# A minibinder against an Ig-like domain of human IGSF10

An aspartate on a strand of the target lies where a threonine, an arginine and a lysine from the binder's first helix converge. The target is a C2-type Ig-like domain of human immunoglobulin superfamily member 10 (IGSF10), and the binder is a 92-residue helical minibinder. Nothing here is measured: the structures and the effects on binding are all computed predictions.

Target sequence: PRAEMRPVKHKWTMISRDNNTKLEHTVLVGGTVGLNCPGQGDPTPHVDWLLADGSKVRAPYVSEDGRILIDKSGKLELQMADSFDTGVYHCISSNYDDADILTYRIT

Starting binder sequence: HLEKLSAEERREIIRIMNEISSLINDGITRTRKRMVEGIIAELERSGGDGSSPKVRRRAAAFERFREAGQKIMKAHDKLFDAVLEFLRAQEQ

The predicted pose of the binder on its target:
């Protein structure tokens, strides 16, 4: 008989990154910066962001002042940046079985 | 000289390799989950300060584990492929 197939699937999640992924971003006051967080996995993961102000939010999300938008893919867009937006932003992709975290810095 | 493996023996080998695959994959993913949970907990204790030395050390350890885990999974895939090649050769 032919060789048996491998297991069909295991549970996992990951945030894609490569040698050229930019983790440090500089933005001018009033400017816009986008941070990708392409969380993939099986089961489909949730994407959460830990923002520079210490808050934790789940994609999709829009801040009260409309300046931070996180879409369903997990991408965070910061509009009309000011000095209080400087800091570290963590993207977390998770499901029950696995998790990944990717850390960005905006200056 | 070597005798051919029975169909039952071949199924047993495949079953064992699948169990090993599951153990490796589950061990790596559960450990990643725990490590990320630990990083989040430390961020909460530090008021969200991603620059704290403890958070930075834990994030660095996580990345090393993540890279090593990918290598283990790749090596295991090669091992499983070799087992399948052996079983196919028995059919020839």
């Amino acid at each position: 008989p032919r060789a048996e197939m491998r297991p069909v699937k295991h549970k996992w999640t990951m945030i894609s990154r490569d040698n050229n992924t930019k983790l440090e971003h500089t933005v001018l006051v009033g400017g816009t910066v986008g941070l990708n967080c392409p969380g993939q996995g099986d089961p489909t993961p949730h994407v959460d962001w830990l923002l520079a102000d210490g808050s934790k939010v789940r994609a999709p999300y829009v801040s009260e002042d409309g300046r931070i938008l996180i879409d369903k893919s997990g991408k965070l867009e910061l509009q009309m940046a000011d000095s209080f937006d400087t800091g570290v932003y963590h993207c977390i992709s998770s499901n029950y079985d696995d998790a990944d975290i990717l850390t960005y810095r905006i200056t | 000289h070597l005798e051919k493996l029975s169909a039952e023996e071949r199924r047993e080998i495949i079953r064992i390799m699948n169990e090993i695959s599951s153990l490796i994959n589950d061990g790596i993913t559960r450990t990643r989950k725990r490590m990320v949970e630990g990083i989040i907990a430390e961020l909460e204790r530090s008021g969200g300060d991603g620059s704290s030395p403890k958070v930075r050390r834990r994030a660095a350890a996580f990345e090393r584990f993540r890279e090593a885990g990918q290598k283990i999974m790749k090596a295991h895939d090669k091992l499983f492929d070799a087992v399948l090649e052996f079983l196919r050769a028995q059919e020839q």

That aspartate is target D98. Each design is built on and compared with the reference, the best binder so far. All substitutions are in the binder, and they carry forward only when a design becomes the new reference.

## Design 1: K33->H

K33->H reduces predicted binding relative to the reference. In helix 1, binder K33 hydrogen-bonds to the backbone of target N95 and Y96 and lies against D98. Histidine keeps the N95 bond and touches target D97, D98 and A99, but loses the Y96 bond. A short, rigid ring may suit this acidic stretch less well than a flexible, positive lysine.

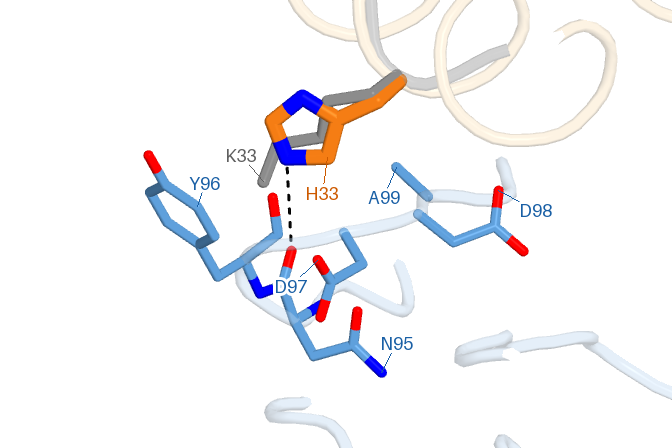
K33->H, with the old side chain in gray, the new one in orange and target N95, Y96, D97, D98 and A99 in blue. In every panel, a dashed line is a polar contact in that particular model; only those that persist from model to model count as bonds in the text.

## Design 2: A41->E

Predicted affinity for the A41->E variant stays about the same. Neither alanine nor glutamate at this helix 1 position makes a lasting contact with the target, which probably explains why the added charge is tolerated.

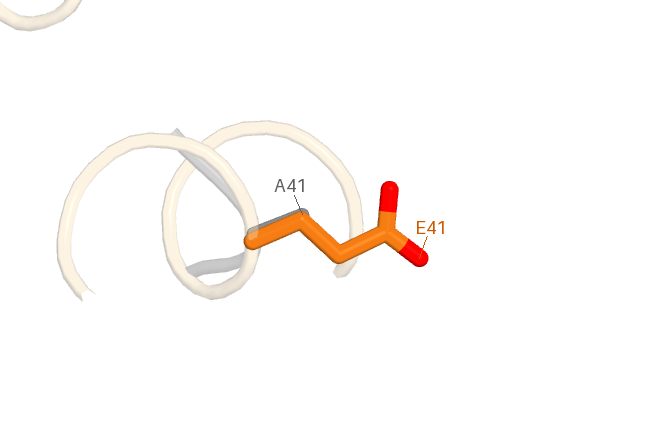
A41->E, with no target residue near enough to be drawn.

## Design 3: K33->G and E91->K

Between the reference and the variant with K33->G and E91->K, the better predicted binder is the reference, by far. The variant cannot be placed reliably on the target. Glycine removes the side chain that reaches target N95, Y96 and D98 and tends to weaken helices. It is the likelier cause, since binder E91 in helix 2 has no stable contact, but the two effects are not separated.

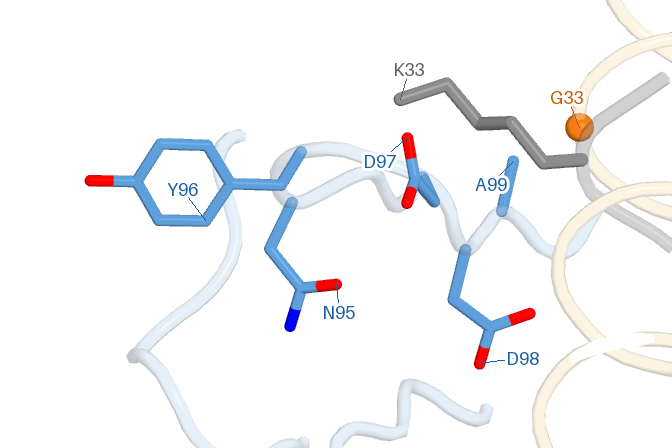
K33->G beside target residues N95 to A99.

## Design 4: I14->V and H76->Y

The variant with I14->V and H76->Y is predicted to be a better binder and becomes the reference. In helix 1, binder V14 rests against target M5, a hydrophobic contact that isoleucine does not hold. Position 76 in helix 2 has no consistent target contact with either residue. Binder R32 gains a hydrogen bond to the backbone of target A99, while binder R88 comes near the like-charged target R2. Neither substitution can be credited alone.

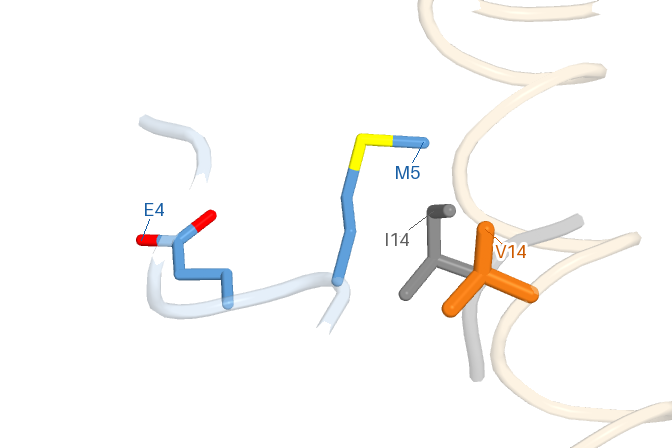
I14->V beside target E4 and M5.

## Design 5: T29->N and V36->K

With T29->N and V36->K present, the binder's hold is expected to loosen greatly, and no dependable complex emerges. In the reference's helix 1, T29 bonds to the backbone of target D97 and touches D98, while V36 sits among target I92, A99, D100 and I101. Lysine may be too long and too polar for that space, though asparagine could also contribute.

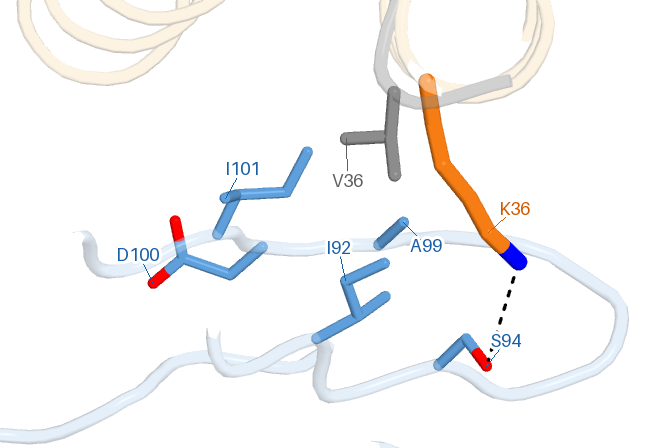
V36->K among target I92, S94, A99, D100 and I101.

## Design 6: K33->H and L84->F

As for K33->H with L84->F, the binder ends up with worse predicted binding. Histidine again keeps the backbone bond to target N95 and loses the one to Y96. In helix 2, phenylalanine meets target M5 as leucine does, and binder N18 gains a bond to the M5 backbone. The result resembles that of K33->H alone, suggesting that these additions do not make up for the lysine.

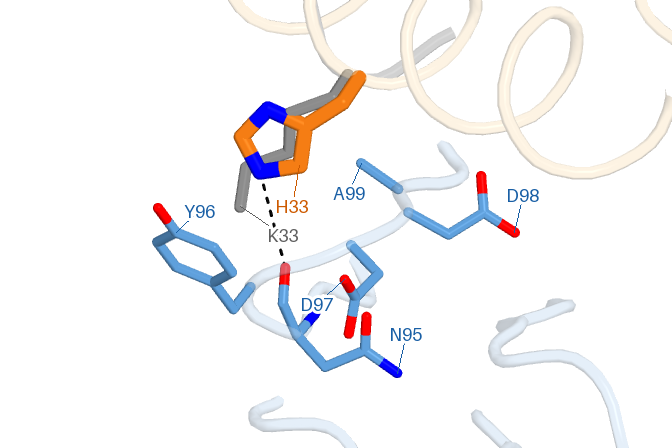
K33->H beside target residues N95 to A99.

## Design 7: G48->Q

G48->Q does essentially nothing to predicted binding. Glycine in the binder's connecting loop only grazes target A52 and G54, whereas glutamine rests against G54. Binder L43 also trades target L50 for H90. These shifts apparently bring no net benefit.

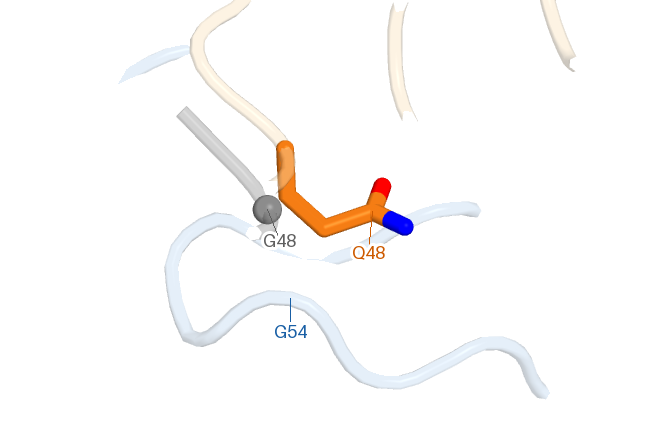
G48->Q beside target G54.

## Design 8: V36->K

Predicted affinity for V36->K alone drops sharply, with no trustworthy bound arrangement. This substitution is therefore enough to cause a loss like that in design 5. Valine's compact side chain fits against target I92, A99 and I101, and burying a long, charged one there probably costs more than nearby target D100 can repay.

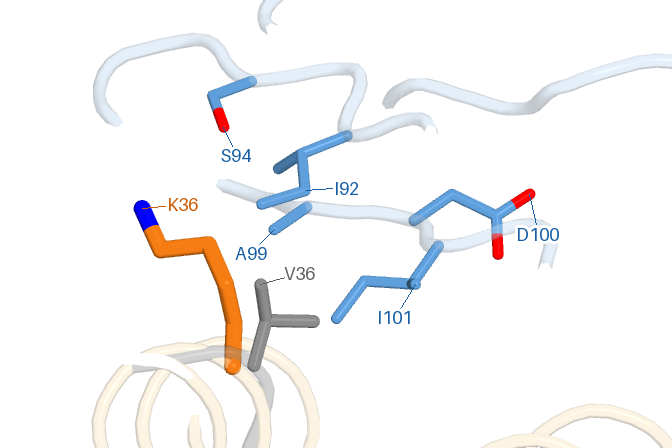
V36->K among target I92, S94, A99, D100 and I101.

## Design 9: G48->S and E91->R

Of the reference and the variant with G48->S and E91->R, neither is clearly the better predicted binder. Serine in the loop only brushes target G54, and binder position 91 still has no lasting contact. Binder L43 switches from target L50 to H90, as in design 7. That arginine is tolerated at position 91 adds to the suspicion on glycine in design 3.

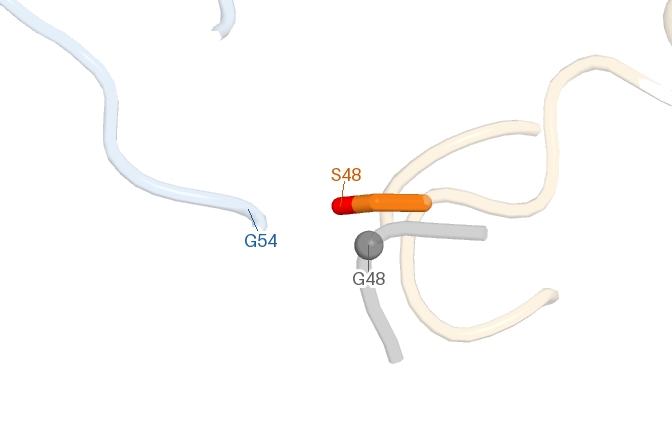
G48->S beside target G54.

## Design 10: K33->Y and I39->W

The variant with K33->Y and I39->W is predicted to be a much worse binder. Tyrosine lies against target Y96 and D98 without lysine's backbone hydrogen bonds, and tryptophan, further along helix 1, keeps isoleucine's contact with target I101. Binder R32 loses its bonds to target T13 and A99, and binder V14 leaves target M5, although binder R66 gains a salt bridge to target D100. Either large ring might be unseating the helix.

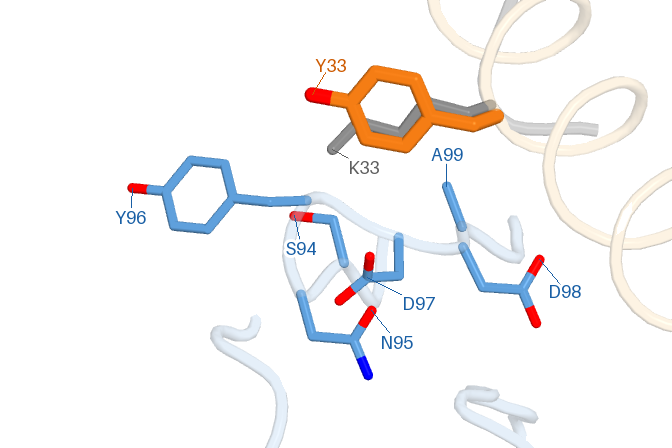
K33->Y beside target residues S94 to A99.

## Design 11: N25->H and R66->N

With N25->H and R66->N in place, the binder's modelled grip holds about steady. Histidine in helix 1 lies against target H10, as asparagine does. In helix 2, replacing R66 removes both a contact with target R17 and a close pairing of positive charges, effects that may cancel. Binder L43 picks up target H90, and binder R88 is no longer near target R2.

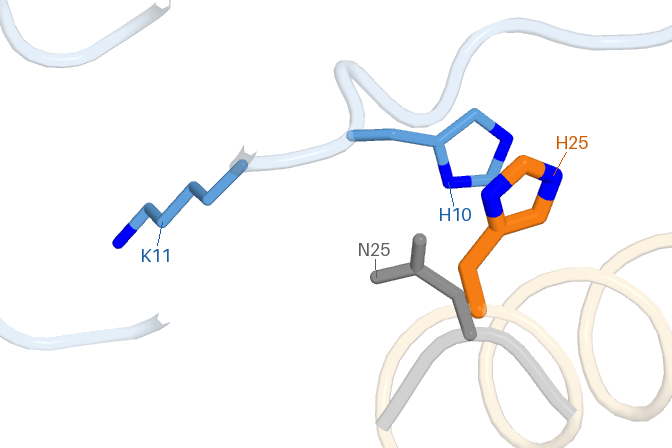
N25->H beside target H10 and K11.

## Design 12: L87->A

As for L87->A, the binder is predicted to bind about as well as before. Leucine, late in helix 2, touches target M5, and alanine gives up that contact. The like-charge pairing of binder R88 and target R2 also disappears. Binder V14 and L84 may cover M5 well enough without L87.

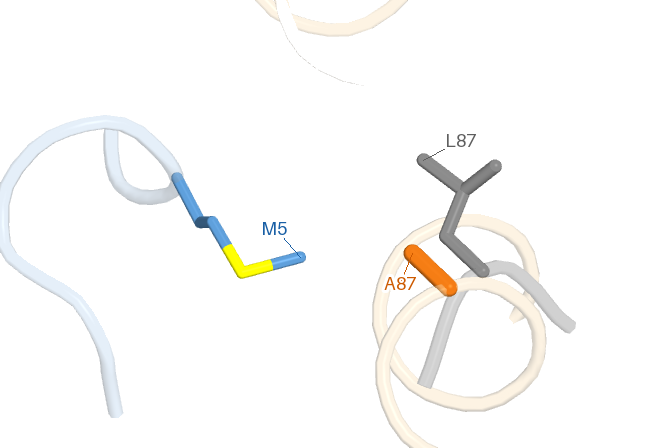
L87->A beside target M5.

## Design 13: S51->D and A59->V

Together, S51->D and A59->V improve predicted binding, and this design becomes the reference. In the loop, serine's hydrogen bond to target R105 gives way to an aspartate salt bridge and a contact with target V88. Valine in helix 2 lightly touches target H90 and T103, where alanine has no stable contact.

The backbone of binder G50 also bonds to target H90, while binder K33 loses its bond to target Y96, so that bond seems dispensable. Charge pairing with R105 is a plausible source of the gain, but it is not isolated from the valine's effect.

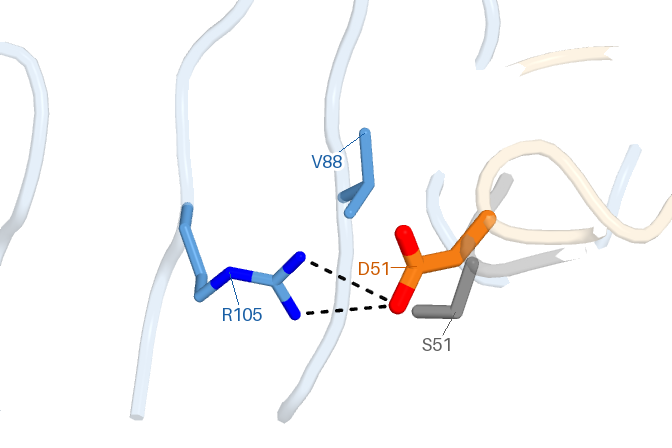
S51->D beside target V88 and R105.

## Design 14: V59->A and F80->V

Predicted affinity for the variant with V59->A and F80->V goes down. In helix 2, binder F80 lies against target R6, whereas valine only skims target M5. Binder D81 loses its salt bridge to R6, so the ring may help position that arginine. Alanine at position 59 gives up the light contacts with target H90 and T103. Binder G50 also loses target H90, and binder V36 loses target I92. Either substitution could be responsible.

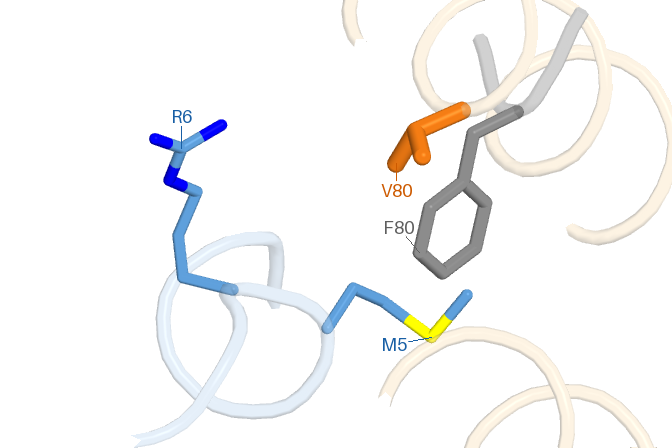
F80->V beside target M5 and R6.

## Design 15: R32->L and D51->E

Between the reference and the variant with R32->L and D51->E, the reference is by far the better predicted binder. In helix 1, binder R32 forms a salt bridge with target D98 and bonds to the backbone of T13 and A99. Leucine can do neither and only brushes D98 and A99. Glutamate keeps the contacts with target V88 and R105, though the bond from binder G50 to target H90 is lost. The contacts point to the missing arginine without proving it the cause.

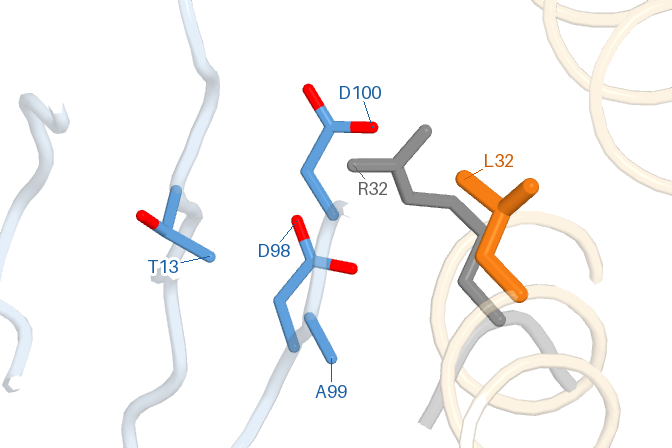
R32->L beside target T13, D98, A99 and D100.

## Design 16: R32->V and D51->W

The variant with R32->V and D51->W is expected to be a much worse binder. Its position on the target is too uncertain for new contacts to be read. Valine cannot pair with target D98, nor can tryptophan form a salt bridge with target R105, so the design probably loses anchoring in both helix 1 and the loop.

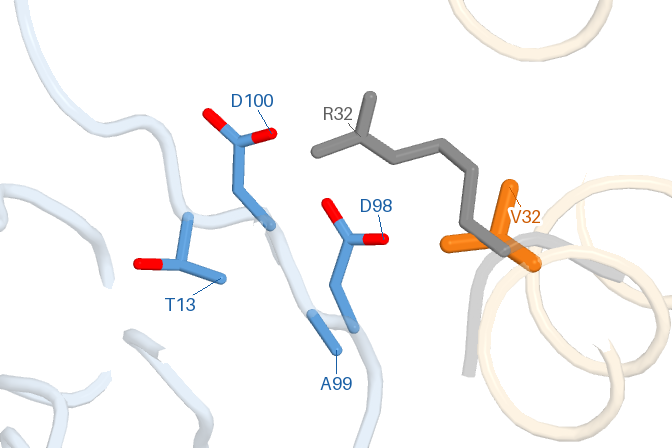
R32->V beside target T13, D98, A99 and D100.

## Design 17: E63->L

With E63->L present, the binder's hold is predicted to tighten, and this design becomes the reference. Glutamate in helix 2 forms a salt bridge with target R17, whereas leucine only grazes R17 and I101, an exchange that does not itself explain the gain. The benefit may come from neighbors settling differently: binder T29 bonds to the backbone of target D97, and binder R32 and R66 press against target D98 and D100 respectively, although binder V36 loses target I101.

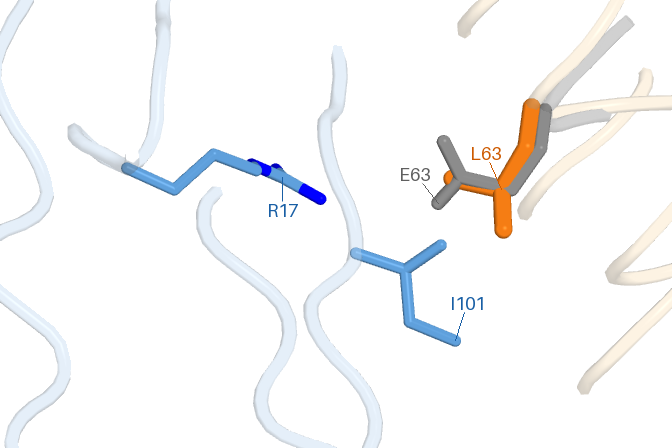
E63->L beside target R17 and I101.

## Design 18: D77->E

As for D77->E, modelled binding ends up about where it was. Aspartate in helix 2 forms a salt bridge with target R6, while the longer glutamate lies against target P1. Binder N25 also loses its hydrogen bond to target H10. Binder F80 and D81 may be enough to hold R6.

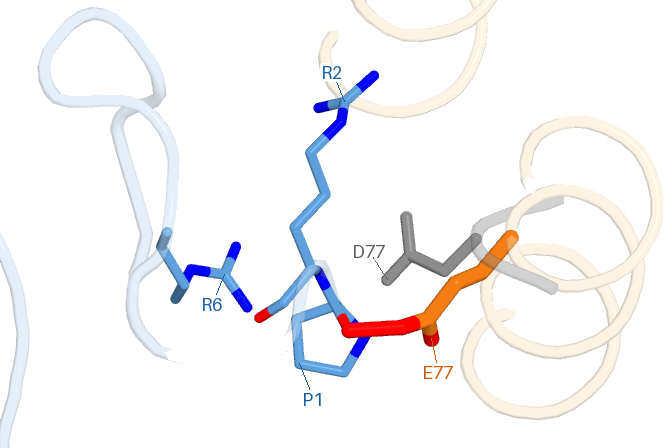
D77->E beside target P1, R2 and R6.

## The resulting binder

Design 17 is the best overall, with far better predicted binding than the start and a confidently modelled interface. It carries I14->V, S51->D, A59->V, E63->L and H76->Y.

Final binder sequence: HLEKLSAEERREIVRIMNEISSLINDGITRTRKRMVEGIIAELERSGGDGDSPKVRRRVAAFLRFREAGQKIMKAYDKLFDAVLEFLRAQEQ

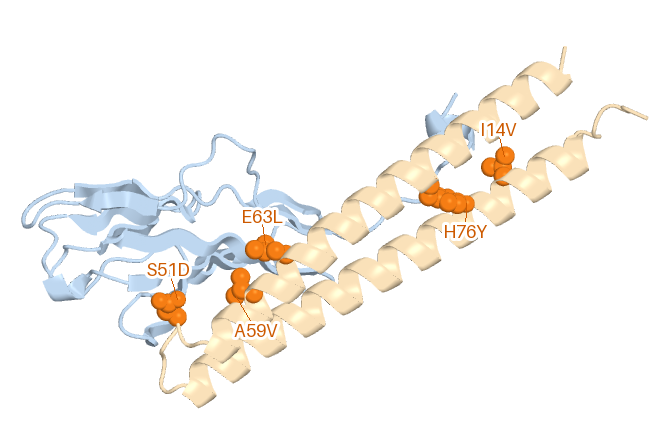
The final complex, with the target in pale blue, the binder in pale orange and side chains that differ from the start as orange spheres.

## What this target wants from a binder

The predictions favor long, positive side chains at binder positions 32 and 33, which meet target D98 and bond to the nearby backbone. Next to them, position 36 suits a compact hydrophobic residue against target I92 and A99, with binder I39 and I40 extending the nonpolar patch. The favored designs also have an acidic residue at 51 facing target R105 and an aromatic at 80 against target R6, though neither is tested alone. At 63, leucine is preferred to glutamate despite the lost salt bridge.

The clearest things to avoid are lysine at 36 and histidine at 33. Designs with a hydrophobic residue at 32, glycine at 33, or large rings at both 33 and 39 are also predicted to bind far worse. Binder positions 25, 41, 48, 66, 77, 87 and 91 each accept at least one substitution with little predicted change.